Target, a GreA/GreB family elongation factor from Paraburkholderia (possibly one domain of it): MKKKKICYLTELEVARLTKFAAEPALAHQRQPLLDELLEHAAIVDAHEIARNVVTIGSQVVLLDEQTGESMTWTVVYPPQADVAHGRLNVFSPAGHALLGAKRGEHIHFTTPGGVQKAMKVDKILYQPEAANDTAS

Starting nanobody, numbered sequentially rather than by an antibody scheme: EVQLVESGGGLVQPGGSLRLSCAASGFTFSEYAIAWFRQAPGKEREFVAESINPNFIYYGASVVGRFTMSRDDSKNTVYLQMNSLRAEDTAVYYCAAFPWQDFPTEFQYWGQGTLVTVSS

Predicted starting complex, target first:
């Protein structure tokens, strides 16, 4: 079993993730994902989170180093999800694996069709915390 | 009711080409990842291609470079262009739709399949 790395989350993210994970119809599916994130989480102030950490609202480029293919996603809370416009639900397998990851880190997730992927967090194009609070 | 209907299967010689279609109804197509799978007799179902959205499509290793998937969300239709067909491509090909929102995939949908036979 692989050792989990520290996942940096802001206080606001934890509060909102907890709210969405508690929704009755989805809690059975979401609560285990939240528990996994929190098991190794370091909770920090939004002003103190490093620029190289993927947060909610961050736009990131993922790279498959074996194929050279890349994808660009913005990680969002469930109400803002829109896969066609690149907004990735944080509770999806890819979103869950991506939140709290650092630039340069490899994440692993299963696609909706059941294919396992390993991708590098290649770039963080936008992070709300680094861009100033008024942007988020 | 949600339905996925594959078409375009048939008999083709090695080296030939076929184009499969999958027409969907009863759901918002753009909110789903759409995938092609195939199953040859006596074998496990094999991943062929998946379109997460119109701009991101990836392929199984056995078909990369030979098959091309495309997706037209405005027509609720996906296509699989199969070139350079080989005998080992003989299978029933299935279209499937998977929601992107959350796990689990209890709202996944599958077509009934279309047979592709590649024989010399």

In the starting complex, the nanobody's CDR2 lay against target strands carrying M71, W73, T111 and V115. CDR3 covered the target's V83, L88 and loop residues P112 and G113, and reached its helical Q29, R30 and P93. All structures and binding outcomes here were computed, not measured. Each mutant was compared with the best design so far, called the reference.

The first mutant carried I52->L in CDR2, where isoleucine had rested on the target's W73. It ranked better and became the reference. Leucine lay against target T111 instead. Moving the side chain's branch one carbon outward probably suited this spot while keeping it nonpolar.

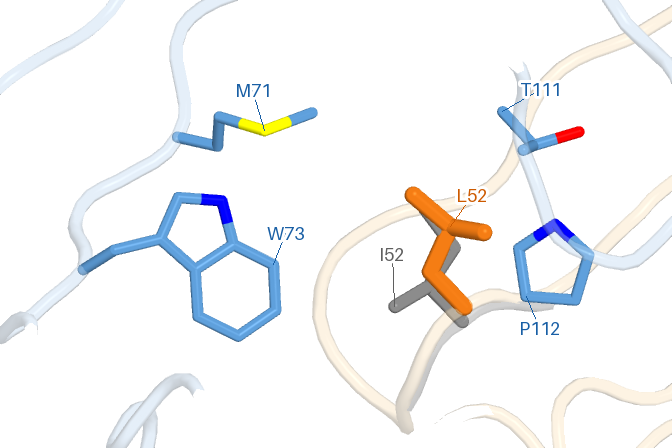
I52->L, with the old side chain in gray, the new one in orange and target residues M71, W73, T111 and P112 in blue. The close-ups each come from a single predicted structure, whose polar contacts are dashed; the description keeps to bonds found in a majority of the models.

F56->S replaced a CDR2 ring that lay along target strand residues S70, M71, T72 and W73. The ranking hardly moved, and the reference stayed. Serine retained only the contact with M71, which suggests that the ring's wider coverage added little at this stage.

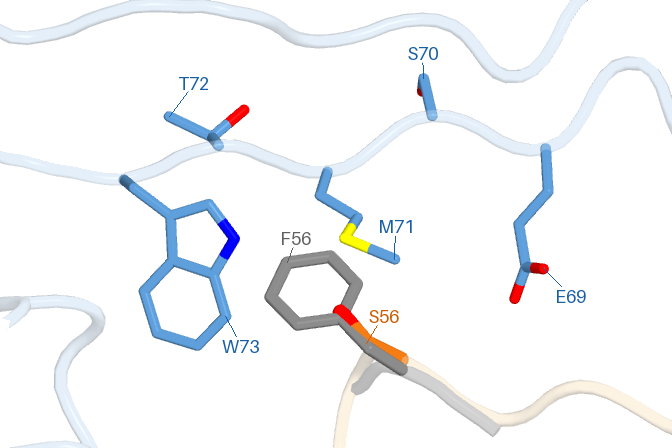
F56->S beside target residues E69 to W73.

In CDR1, S30->R lengthened a residue that only grazed the target's V83 and A84. This mutant was predicted to bind about as well as the reference and was not kept. Arginine leaned on A84 but formed no salt bridge with nearby target D82, so its charge apparently went unused.

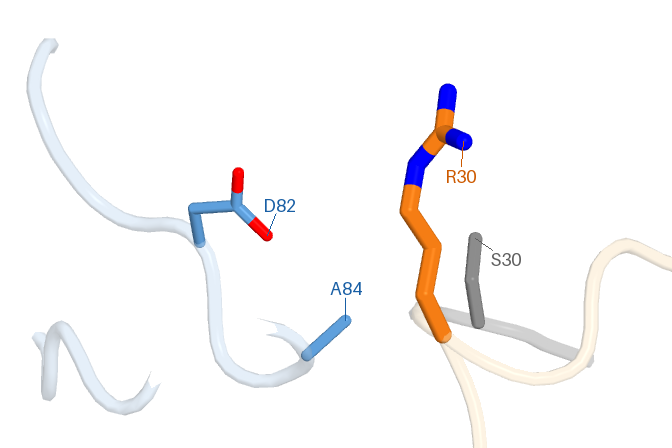
S30->R near target D82 and A84.

Y58->L changed a CDR2 tyrosine that, in the current reference, made only glancing contact with target E69 and K117. The edit was expected to enhance affinity greatly and was carried forward. Leucine settled against K117. A lysine's stem is hydrocarbon, and a compact aliphatic side chain may have fitted it more closely than the long, flat phenol did.

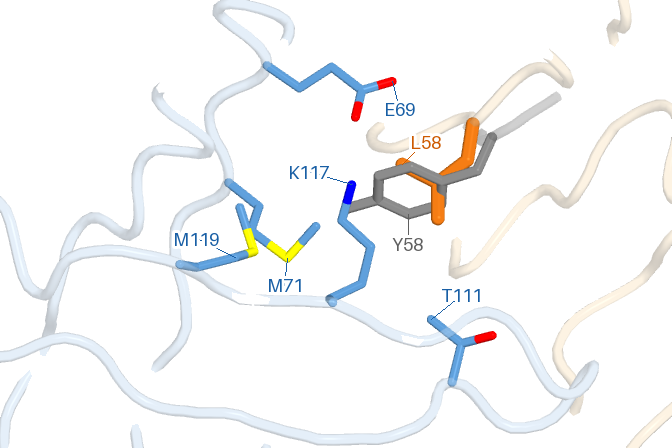
Y58->L among target E69, M71, T111, K117 and M119.

The next mutant had W100->K in CDR3, where tryptophan sat among the target's W73, V83, L88 and P112. It ranked far worse and was discarded. Lysine only brushed P112, and the pose shifted: binder L52 met P112, while binder P54 left target A84. A thin, charged chain was probably a poor substitute for a broad ring in such nonpolar surroundings.

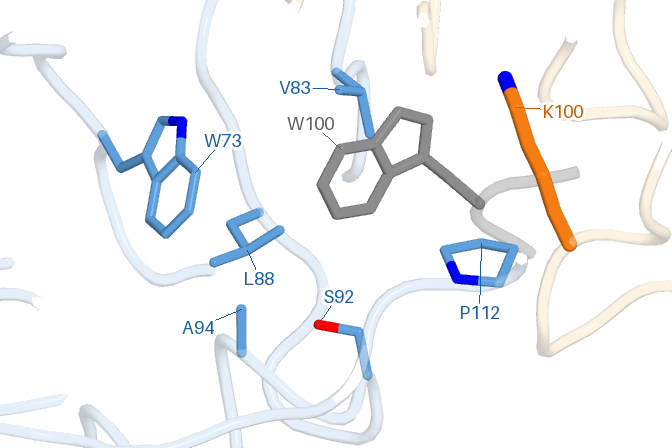
W100->K with target W73, V83, L88 and P112.

A33->L enlarged a CDR1 residue whose methyl group touched target P112. This was predicted to destabilize the complex severely, and alanine stayed. The mutant could not be placed on the target with confidence, leaving no contacts to interpret. One plausible explanation is that there was no room for leucine so close to the proline.

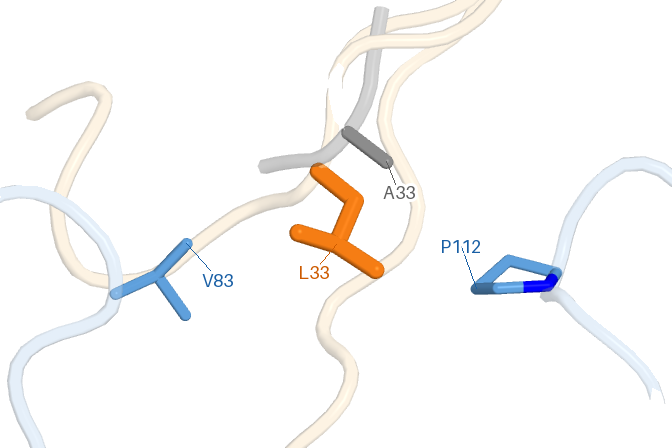
A33->L next to target V83 and P112.

F98->M exchanged the CDR3 ring that covered target P112 and G113 for a flexible, sulfur-containing chain. The mutant ranked much worse and was dropped. It also gave no reliable binding geometry. Aromatic faces stack well on proline and on the exposed backbone of glycine, so hydrophobicity alone may not have been enough here.

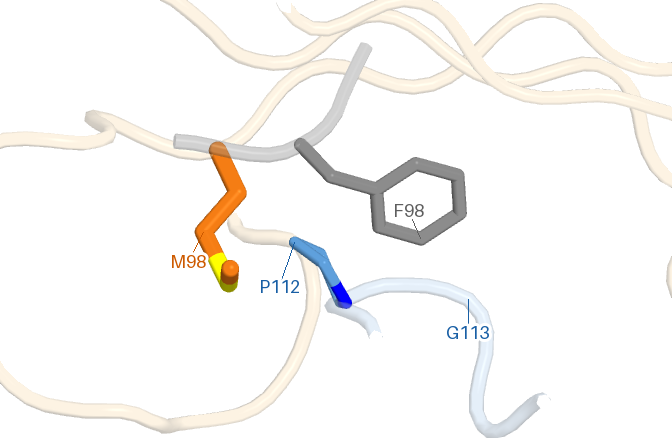
F98->M at target P112 and G113.

D102->N removed the charge from a CDR3 residue that touched target R30 and F91 and formed a salt bridge with R30. Expected affinity was essentially unchanged, so the reference kept aspartate. Asparagine lay against target Q29 and hydrogen-bonded to the backbone of F91. These contacts may have offset the lost ion pair.

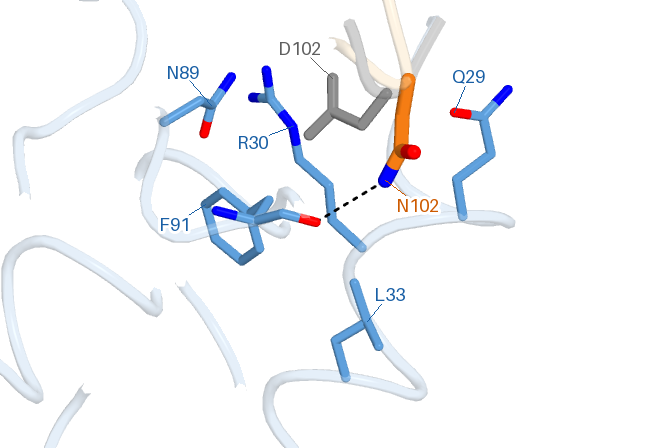
D102->N near target Q29, R30, N89 and F91.

Back in CDR2, N53->T altered an asparagine that touched target V83 and hydrogen-bonded to its backbone. The mutant was predicted to bind better and took over as the reference. Threonine contacted target M71, and binder E31 assumed both roles at V83, despite coming close to the like-charged target D82. Binder P54 lost contact with target A84. The likely benefit was new packing on methionine while the backbone of V83 still had a partner.

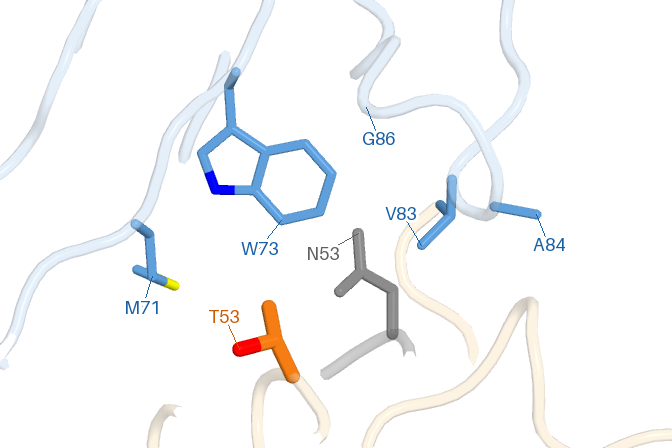
N53->T with target M71, W73, V83 and A84.

P104->E put an acid in place of the CDR3 proline that rested on target L26. It ranked worse and was set aside. Glutamate scarcely reached target Q29. Binder F103 gained contacts with target L33, S92 and P93, but binder Q101 lost its contact with target A81 and its hydrogen bonds to the backbone of R87 and N89. Proline's rigidity may have held the loop in position for those bonds.

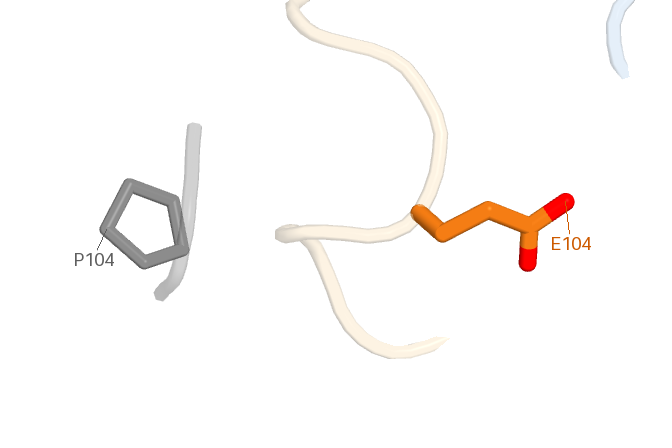
P104->E, with the old binder laid onto the new pose and no target residue close enough to be drawn.

F56->G removed the CDR2 side chain that by now spanned target D64, E69, S70, M71, K117 and M119. A large loss of affinity was predicted, and phenylalanine was retained. Glycine made only faint contact with M71, the pose moved, and binder E31 lost its hold on target V83 and A84. Serine had been tolerated here, but before the edits at binder positions 58 and 53. The ring may have grown more important since then, or glycine may have loosened the loop in a way that serine did not.

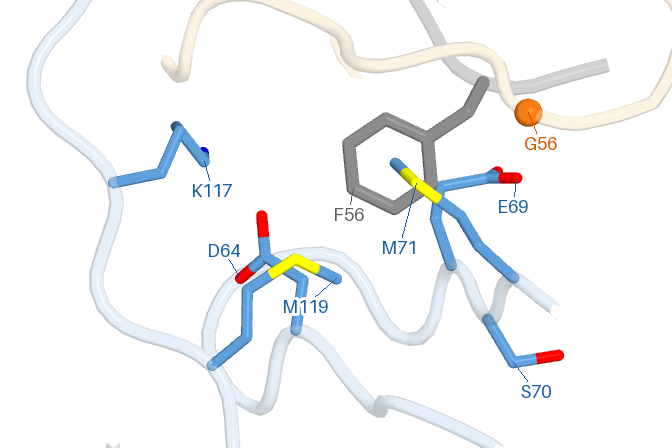
F56->G beside target D64, E69, S70, M71, K117 and M119.

Q101->N shortened a CDR3 side chain by one methylene. The glutamine had touched target A81, V83 and N89, hydrogen-bonding to the backbone of R87 and to both the backbone and side chain of N89. The mutant was predicted to bind worse and was not adopted. Asparagine made only marginal contact with A81, V83 and N89, and binder F103 left A81. The same amide apparently could not make those bonds from a shorter stem.

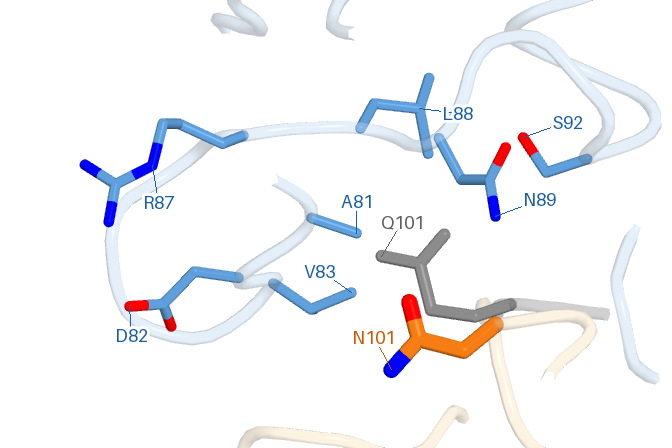
Q101->N with target A81, V83, R87 and N89.

Q101->S offered a small hydroxyl in place of the same glutamine and its bonds to target R87 and N89. This edit was predicted to destabilize the complex, and the reference stood. Serine just skimmed target S92 and P93, while binder F103 traded target P78 for P93 and binder D102 lost its backbone hydrogen bond to target Q29. As with asparagine, insufficient reach was the likely problem.

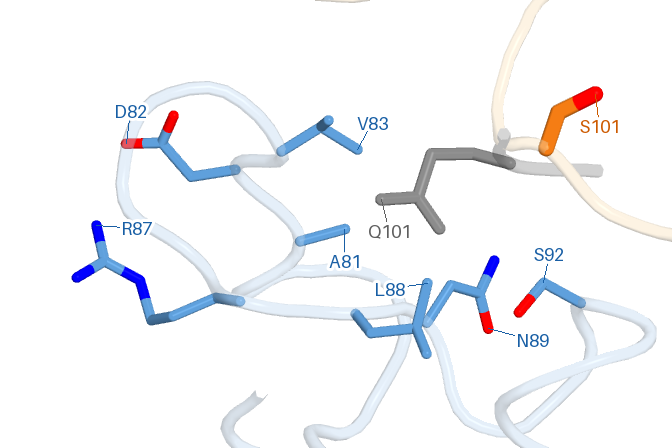
Q101->S with target A81, V83, R87, N89 and S92.

L58->Y restored the original CDR2 tyrosine where leucine now lay on target V115 and K117. It ranked worse, so leucine remained. Tyrosine kept both contacts and added packing and a hydrogen bond at target T111, but binder F56 lost touch with K117. Its own contacts did not explain the decline, although the larger ring may have disturbed its neighbor. Both comparisons at this position favored leucine.

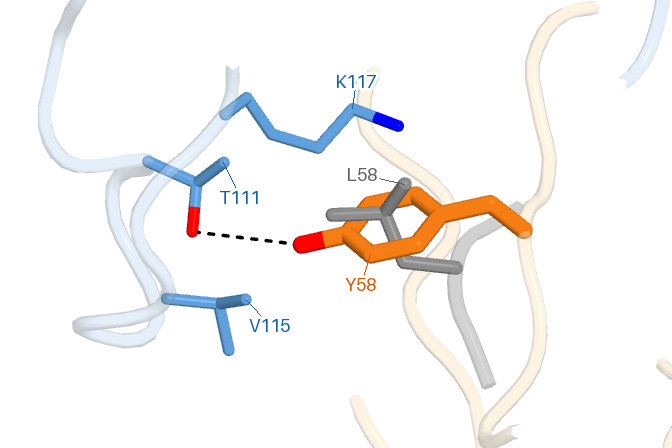
L58->Y against target T111, V115 and K117.

L52->H introduced a polar ring in CDR2 where leucine nestled against target M71 and T111. The mutant was predicted to bind far worse and was rejected. No dependable pose emerged. Isoleucine and leucine had both been accommodated, so histidine's polarity or rigid shape was probably at fault.

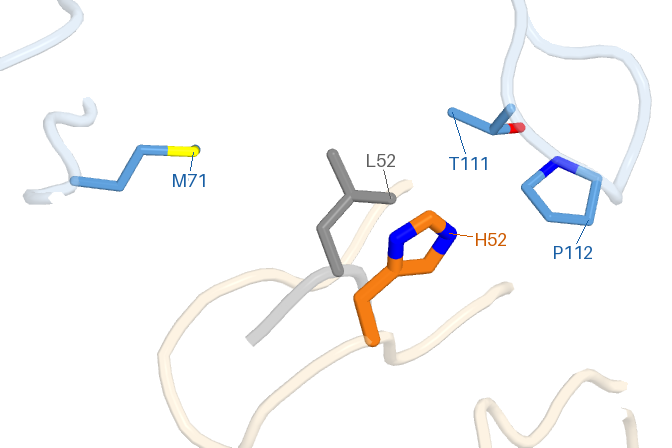
L52->H among target M71, T111 and P112.

The best design overall combined I52->L, Y58->L and N53->T, all in CDR2. It ranked far better than the starting nanobody, and its interface was predicted with confidence.

Final sequence: EVQLVESGGGLVQPGGSLRLSCAASGFTFSEYAIAWFRQAPGKEREFVAESLTPNFILYGASVVGRFTMSRDDSKNTVYLQMNSLRAEDTAVYYCAAFPWQDFPTEFQYWGQGTLVTVSS

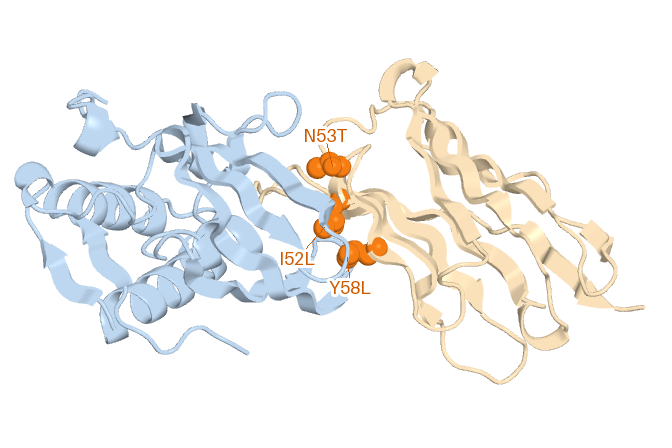
The whole final complex, with the target in pale blue, the binder in pale orange and side chains that differ from the start as orange spheres.

For this target, the predictions favored a close nonpolar fit around its P112 and G113: a small residue at binder position 33, phenylalanine at 98, and tryptophan at 100, which also covered target W73, V83 and L88. Along the target strands bearing M71, T111, V115 and K117, they favored leucine at binder positions 52 and 58 and threonine at 53, with phenylalanine retained at 56. Binder F47 and E50 also contacted this region but were never varied.

The modelled polar anchor was binder Q101, long enough to bond to target R87 and N89 and probably supported by binder P104. The charge on binder D102 appeared dispensable, and arginine at binder position 30 brought no predicted gain. The predictions argued against bulk at binder position 33, histidine at 52, glycine at 56, tyrosine at 58, methionine at 98, lysine at 100, a shorter side chain at 101 and glutamate at 104.